# Mutating a minibinder against acyl carrier protein

The starting design was a 63-residue minibinder against a bacterial acyl carrier protein.

Target sequence: MTVEKIIEKVNRFLVDEFEVAPELISPEANLQETLELDSLDYIDMVVVLESNFGFKVKPEDFVGINSFQDFYDYVCDRVTAKELV

Starting design: SRERRREERKRILREWIRDLISRIPTDKDIVRAAQRVANDDDADEEALLRAVLILLLIVLAQQ

Folding the sequences together gives this model.
């Protein structure tokens, strides 16, 4: 799966599951503020990530994810690591 | 549904509690308390989340 396809899939579920306006999604925007996430919304994000990509998320993984680009980088790294095994 | 989503969130929280416990010395009282919460089928999301946050802070402090 290419990086572009991964980003497309991520943005699709952000719109569909977290109801963000697509025009508000940009690499430099803050993920938490744009999606209006509370603590339980982060847990929903983990559910959705495992469902869409099949990798396990650890509780510390969201430390350091601030922008959409940080989030894309995280997901791409995890998907790529899974495929190499 | 809201109920299915809540149950999926609880599953993740219990998995995280068990993962974090595995990284902390088992002789601590906090580990036994967290095990009880994770094994309590009636624990609500807030109790599970509180346990995760406490355990995460302990694990991060060990690094």
């Amino acid at each position: 799966m290419t990086v572009e396809k991964i980003i497309e899939k991520v943005n699709r579920f952000l719109v569909d599951e977290f109801e963000v306006a697509p025009e508000l999604i940009s690499p430099e925007a803050n993920l938490q503020e744009t999606l209006e996430l509370d603590s339980l919304d982060y847990i929903d994000m983990v559910v959705v990530l495992e469902s869409n990509f099949g990798f396990k998320v650890k509780p510390e993984d969201f430390v350091g994810i601030n922008s959409f680009q940080d989030f894309y980088d995280y997901v791409c790294d995890r998907v790529t690591a899974k495929e190499l095994v | 549904s809201r109920e299915r989503r809540r149950e999926e969130r609880k599953r993740i929280l219990r998995e995280w509690i068990r993962d974090l416990i595995s990284r902390i010395p088992t002789d601590k009282d906090i580990v036994r308390a967290a095990q009880r919460v994770a094994n309590d089928d009636d624990a609500d999301e807030e109790a599970l989340l509180r346990a995760v946050l406490i355990l995460l802070l302990i694990v991060l402090a060990q690094q």

The binder's first helix supplied most of the interface. Its R5 and R9 formed salt bridges with target D44, while its I12, L13 and W16 covered a hydrophobic patch around target I43 and V46. Farther along, binder L20 and, from the third helix, L56 rested on P59 in a target loop.

All structures and outcomes here were computed, not measured. Each mutant was built on and compared with the best design so far, called the reference.

## I12D and E46I

Binder I12 lay against target I43 and V46, while binder E46 grazed target L40. The I12D/E46I mutant was predicted to perform far worse than the reference. It could not be placed reliably, possibly because aspartate brought a charge onto a hydrophobic patch, where shedding water is costly.

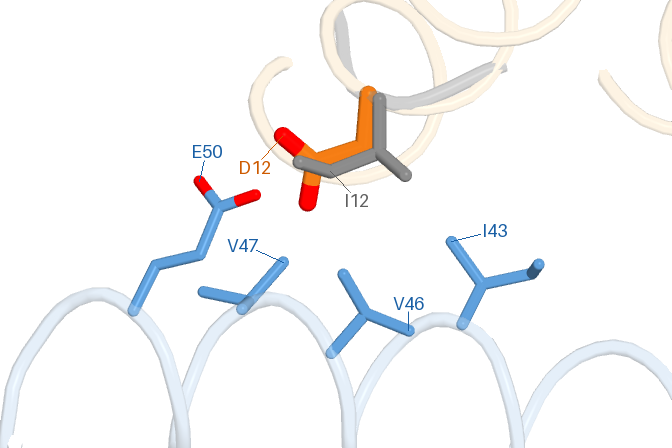
I12D overlaid on the earlier pose near target I43, V46, V47 and E50, with the old side chain gray, the new one orange and target residues blue. Each close-up shows one of several predicted models, with close polar atoms joined by dashes; the discussion ignores those that don't recur across predictions.

## R9K and L20A

Binder R9 touched target I43 and paired with D44; binder L20 met target P59. Together, R9K and L20A disfavored predicted binding. Lysine preserved those contacts, but alanine no longer reached P59, suggesting that lost hydrophobic packing contributed.

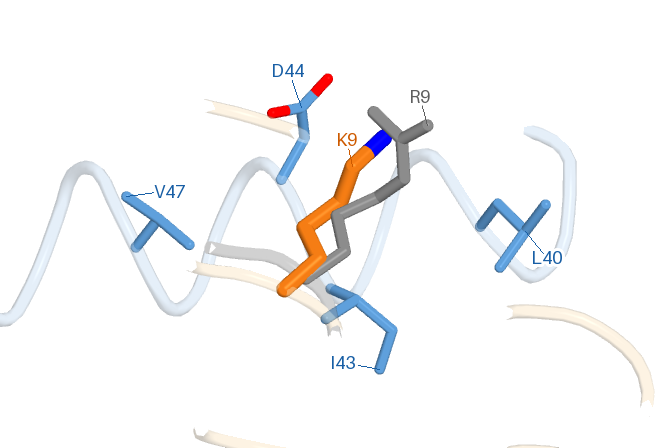
R9K beside target L40, I43, D44 and V47.

## W16L and L60Y

Binder W16 spanned target I43, V46 and V57 through P59, hydrogen bonding to the V57 backbone; binder L60 skimmed target E60. Swapped into the reference, W16L and L60Y severely impaired modelled binding. No dependable complex emerged, perhaps because leucine was too small to cover that surface.

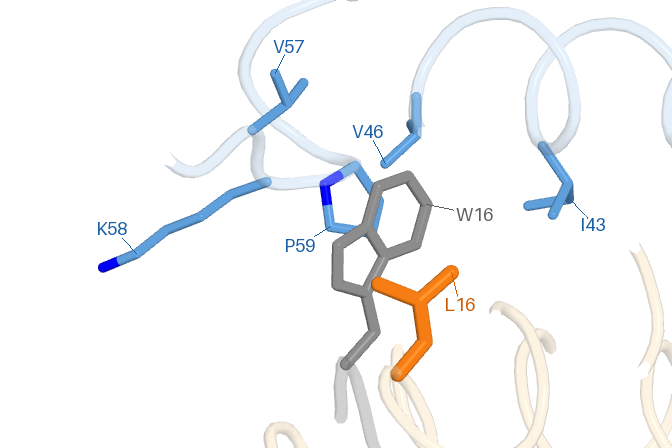
W16L among target I43, V46, V57, K58 and P59.

## R11K and W16R

Binder R11 paired with target E50 near the like-charged K56, and binder W16 bridged the hydrophobic patch and loop. According to the prediction, R11K/W16R bound far worse than the reference. Its placement was uncertain; a charged arginine probably substituted poorly for a broad aromatic ring.

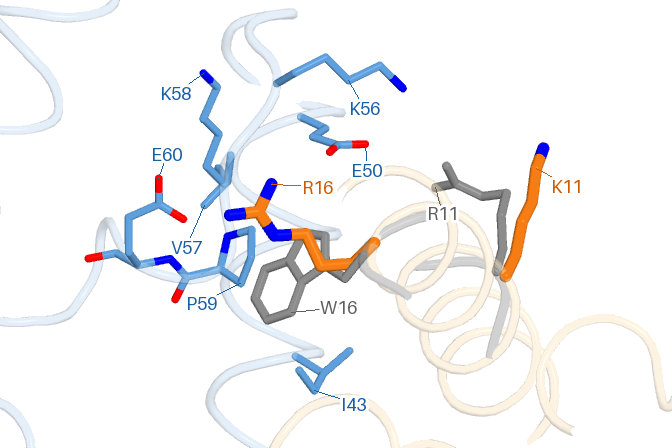
W16R and R11K overlaid on the earlier pose, near target I43, E50 and K56 through E60.

## R5P and L49S

Binder R5 formed a salt bridge with target D44, and binder L49 brushed target S39 and L40. The R5P/L49S mutant performed far worse in the calculation. It found no convincing binding position. Proline may have distorted the first helix, though serine could also have weakened the fold.

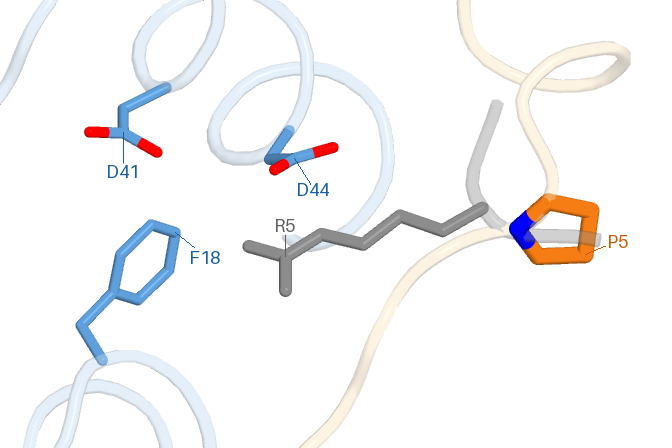
R5P near target F18, D41 and D44.

## E15R and I54T

Binder E15 paired with target K56 but sat near the negative E50; binder I54 had no consistent target contact. E15R with I54T favored predicted binding, and this mutant became the reference. R15 replaced binder R11 as the partner of target E50 and hydrogen bonded to the target's V57 backbone. These gains plausibly outweighed its proximity to the positive K56, although the effect of T54, still off the interface, was not isolated.

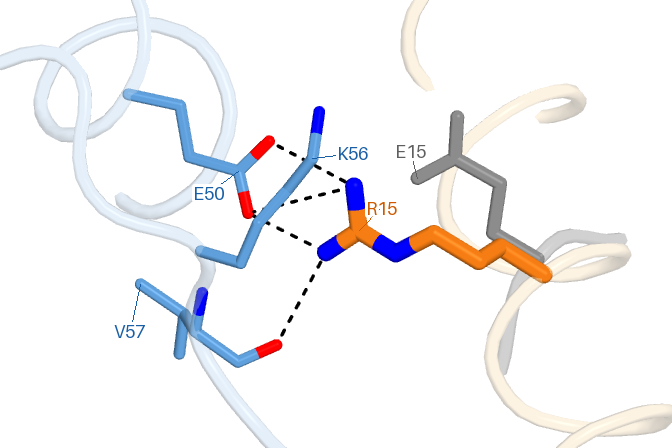
E15R beside target E50, K56 and V57.

## R9Y and W16L

Binder R9 held target I43 and D44, while binder W16 reached across to the target loop. Introducing R9Y and W16L sharply impaired predicted binding. No reliable arrangement was found, as in the earlier W16L mutant, which again cast suspicion on losing the ring.

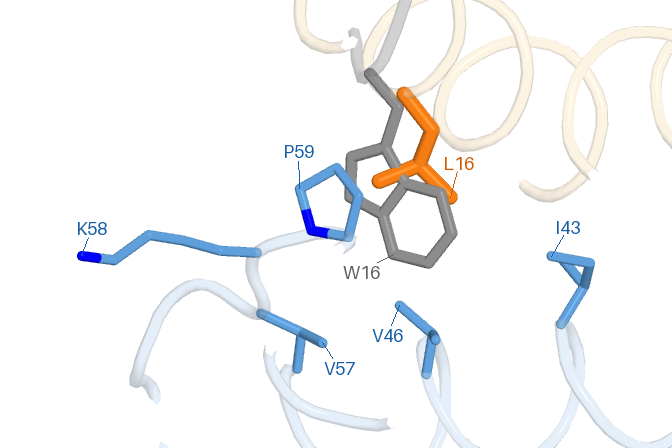
W16L facing target I43, V46 and V57 through P59.

## R4Y and I12V

Binder R4 had no regular partner, and binder I12 covered target I43 and V46. The R4Y/I12V mutant was predicted to bind better and became the reference. Valine kept both contacts, while Y4 made no steady one in this model. Elsewhere, binder R2 gained salt bridges with target D38 and D41, and binder R5 reached target V48. A smaller but still hydrophobic residue 12 may have let the helix settle differently.

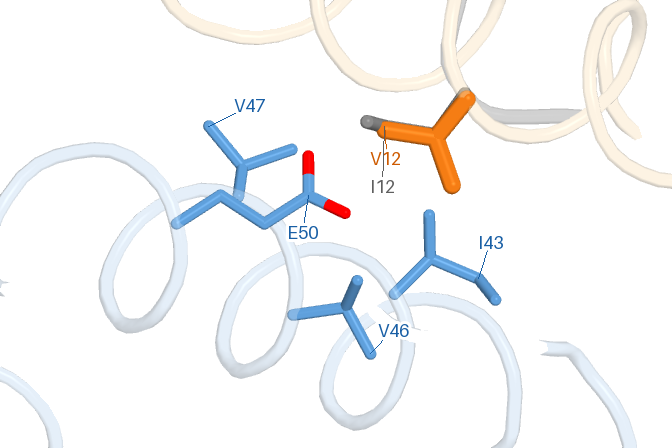
I12V against target I43, V46, V47 and E50.

## R5F and E8A

Binder R5 now paired with target E17 and lay along V47 and V48; binder E8 also touched target V47. The R5F/E8A mutant fared worse than the reference in the prediction. Both new residues retained the valine contacts, but the E17 bridge disappeared, as did those from binder R2 to target D38 and D41. Poorer charge pairing was a likely cause.

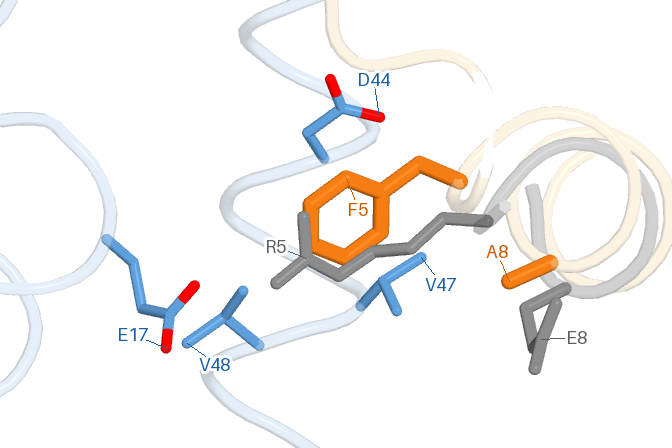
R5F and E8A near target E17, D44, V47 and V48.

## W16F and L56K

Binder W16 combined broad packing with a hydrogen bond to target V57; binder L56 rested on target P59 and E60. W16F with L56K had a roughly neutral influence on computed binding, so the reference stayed. Phenylalanine kept the packing without the hydrogen bond, suggesting that the aromatic surface mattered more. Binder K56 only grazed target P59, while binder D19 gained contact there.

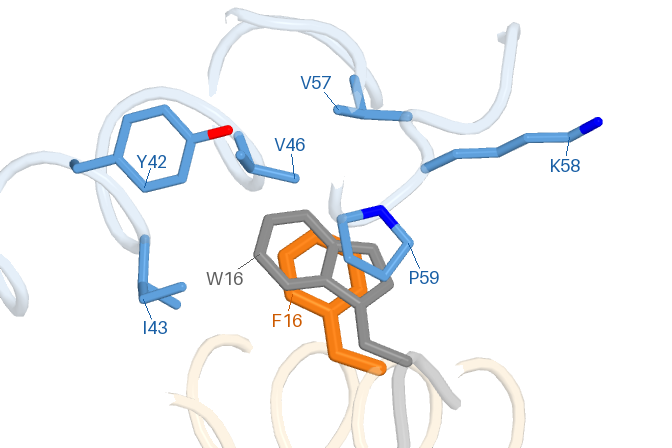
W16F among target Y42, I43, V46 and V57 through P59.

## L20Q and E46Q

Binder L20 sat against target P59, and binder E46 lightly touched target L40. Placed in the reference, L20Q and E46Q impaired predicted binding. Q46 remained peripheral and Q20 scarcely reached P59. Although binder Y4 gained a hydrogen bond to target E17, polar glutamine seemed a poorer partner for the proline ring.

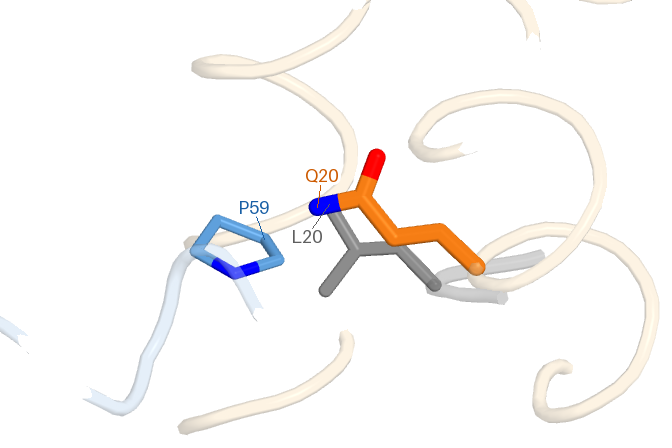
L20Q beside target P59.

## R5L and L13M

Binder R5 contacted target E17, V47 and V48, while binder L13 touched target I43. By the prediction, R5L/L13M bound better, and it became the reference. L5 lay against target D44 and V47, and M13 kept the I43 contact. At the binder's tip, S1 met target L40, and R2 gained target F18 and a hydrogen bond to the E17 backbone. This closer fit may have outweighed losing R2's bridge to target D38 and W16's packing against target V57.

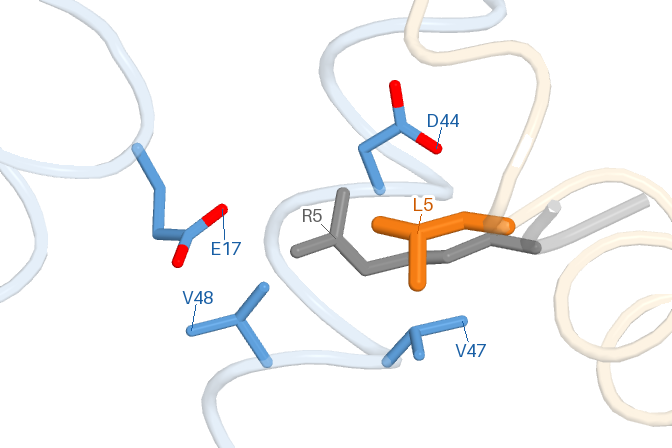
R5L near target E17, D44, V47 and V48.

## Y4N and R9Y

Binder Y4 now hydrogen bonded to target E17; binder R9 lay across target L40 and I43 and paired with D44. The Y4N/R9Y mutant was predicted to perform far worse. N4 lost its partner, Y9 offered D44 a hydrogen bond instead of a salt bridge, and the binder's tip lost contacts with target E17, F18 and L40. Arginine's charge may have helped seat that end.

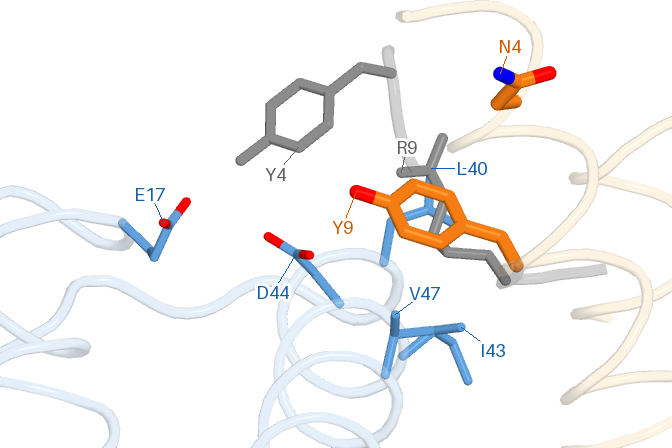
R9Y and Y4N near target E17, L40, I43, D44 and V47.

## E8R and R9L

Binder E8 touched target V47, beside the bridge from binder R9 to target D44. E8R with R9L strongly disfavored modelled binding. R8 added a hydrogen bond to target S51 and L9 still met target I43 and D44, but the bridge and the same tip contacts vanished. A positive charge one position away apparently could not substitute.

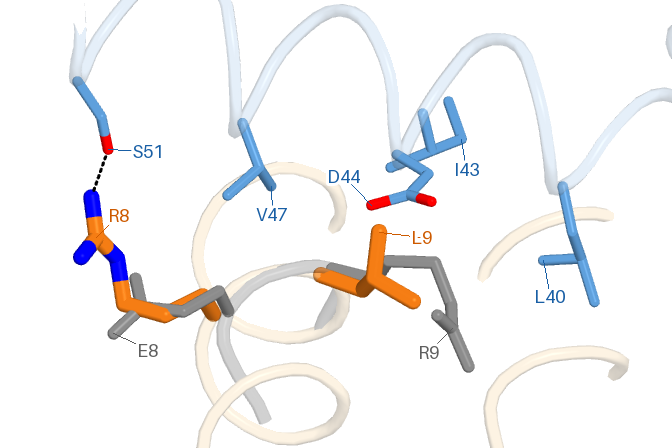
R9L and E8R near target L40, I43, D44, V47 and S51.

## R2L and L60Y

Binder R2 engaged target E17 and F18 and formed salt bridges with D41 and D44; binder L60 skimmed target E60 and V63. Swapping in R2L and L60Y weakened predicted binding. L2 retained only packing and a backbone hydrogen bond with D44, Y60 stayed marginal, and binder L56 left target P59 and E60. Removing a positive charge from this acidic patch probably contributed.

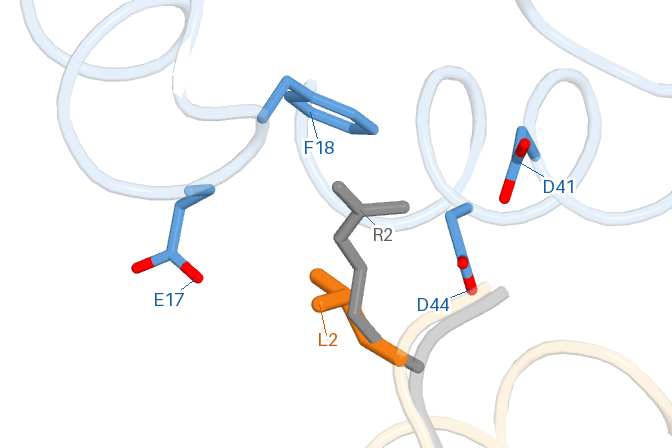
R2L beside target E17, F18, D41 and D44.

## L20W and L56F

Binder L20 and L56 shared target P59, with L56 also touching E60. The L20W/L56F mutant was computed to bind far worse than the reference. Both rings contacted P59 and E60, and W20 hydrogen bonded to E60, but binder V12 lost target V46 and binder W16 lost target K58. The added bulk may have levered the central helix out of position.

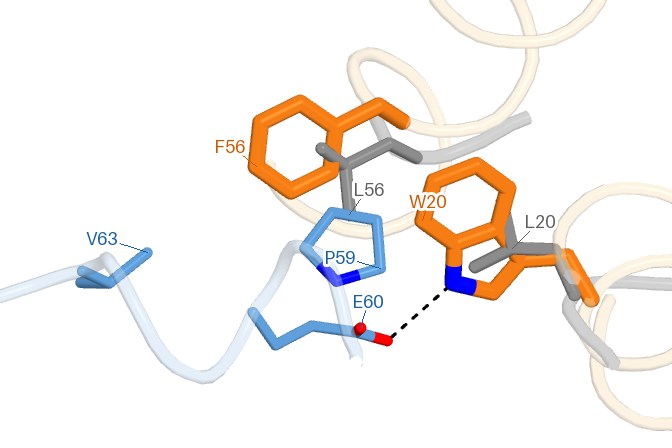
L56F and L20W around target P59, E60 and V63.

## E8V and R9N

Binder E8 met target V47, and binder R9 met target L40, I43 and D44. The E8V/R9N mutant performed far worse in the model. V8 kept the V47 contact, while N9 touched I43 and hydrogen bonded to D44. Tip contacts were lost again, suggesting that a short, neutral side chain could not do arginine's job.

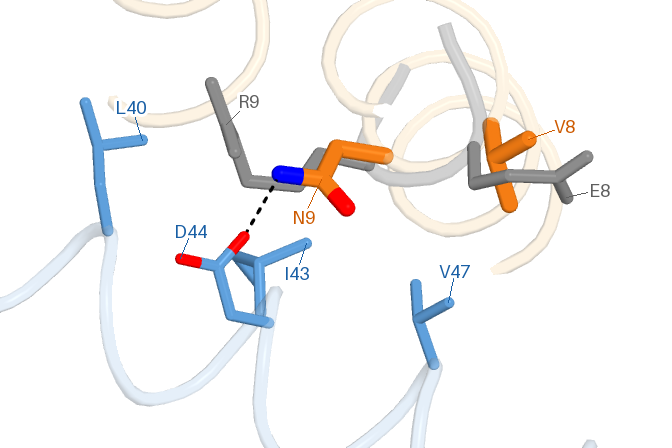
R9N and E8V near target L40, I43, D44 and V47.

## L5M and R9A

Binder L5 rested on target D44 and V47, and binder R9 paired with D44. Together, L5M and R9A disfavored predicted binding. Methionine preserved leucine's contacts, but alanine hardly reached the target, and tip contacts were again lost. Binder E45 also lay near target D44, probably adding repulsion.

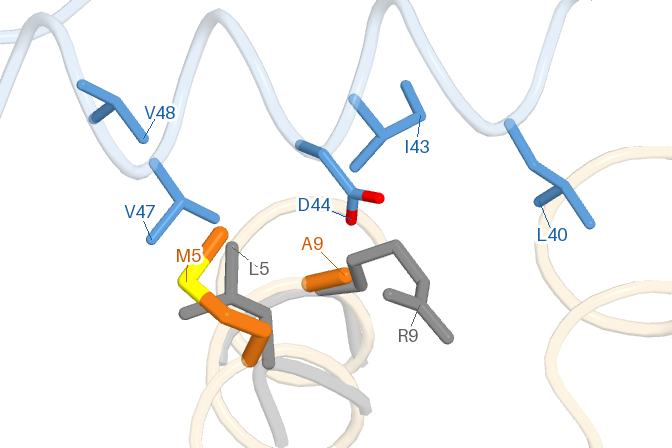
R9A and L5M near target L40, I43, D44, V47 and V48.

## Y4I and L56P

Binder Y4 hydrogen bonded to target E17, and binder L56 covered target P59 and E60. Introduced into the reference, Y4I and L56P greatly impaired predicted binding. Neither new residue held a steady target contact, and the tip loosened. Proline may also have disrupted the third helix.

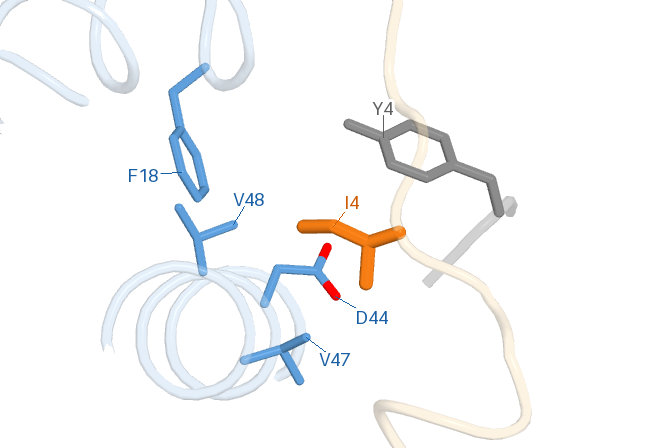
Y4I, with the old binder overlaid on the new pose, near target F18, D44, V47 and V48.

## The final design and what the predictions favor

The best design was the R5L/L13M mutant, which also carried E15R, I54T, R4Y and I12V. It had a confidently modelled interface and was predicted to bind far better than the start.

Final design: SREYLREERKRVMRRWIRDLISRIPTDKDIVRAAQRVANDDDADEEALLRAVLTLLLIVLAQQ

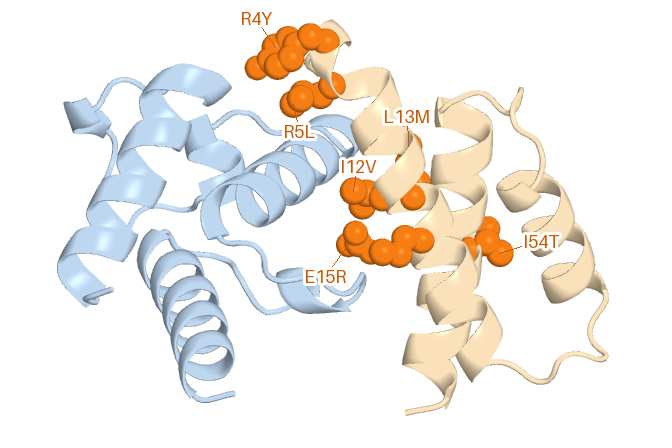
The final complex, with the target pale blue, the binder pale orange and side chains that differ from the start as orange spheres.

Because mutations came in pairs, preferences at single positions remain inferences. The predictions favored a hydrophobic center over target I43 and V46, with compact valine at binder position 12, methionine at 13, and an aromatic ring at 16 extending to the target loop. Leucine suited binder position 5 against target V47, and positions 20 and 56 against target P59, although lysine at 56 was tolerated alongside W16F.

Around that center, the predictions favored binder arginines facing acidic residues: R2 with target D41 and D44, R9 with target D44, and R15 with target E50. Binder R23, never mutated, paired with target E60. Every mutant that replaced R9 fared worse. The predictions also argued against charge at binder position 12, a nonaromatic residue at 16, a small or polar residue at 20, large rings at both 20 and 56, and proline within the contacting helices.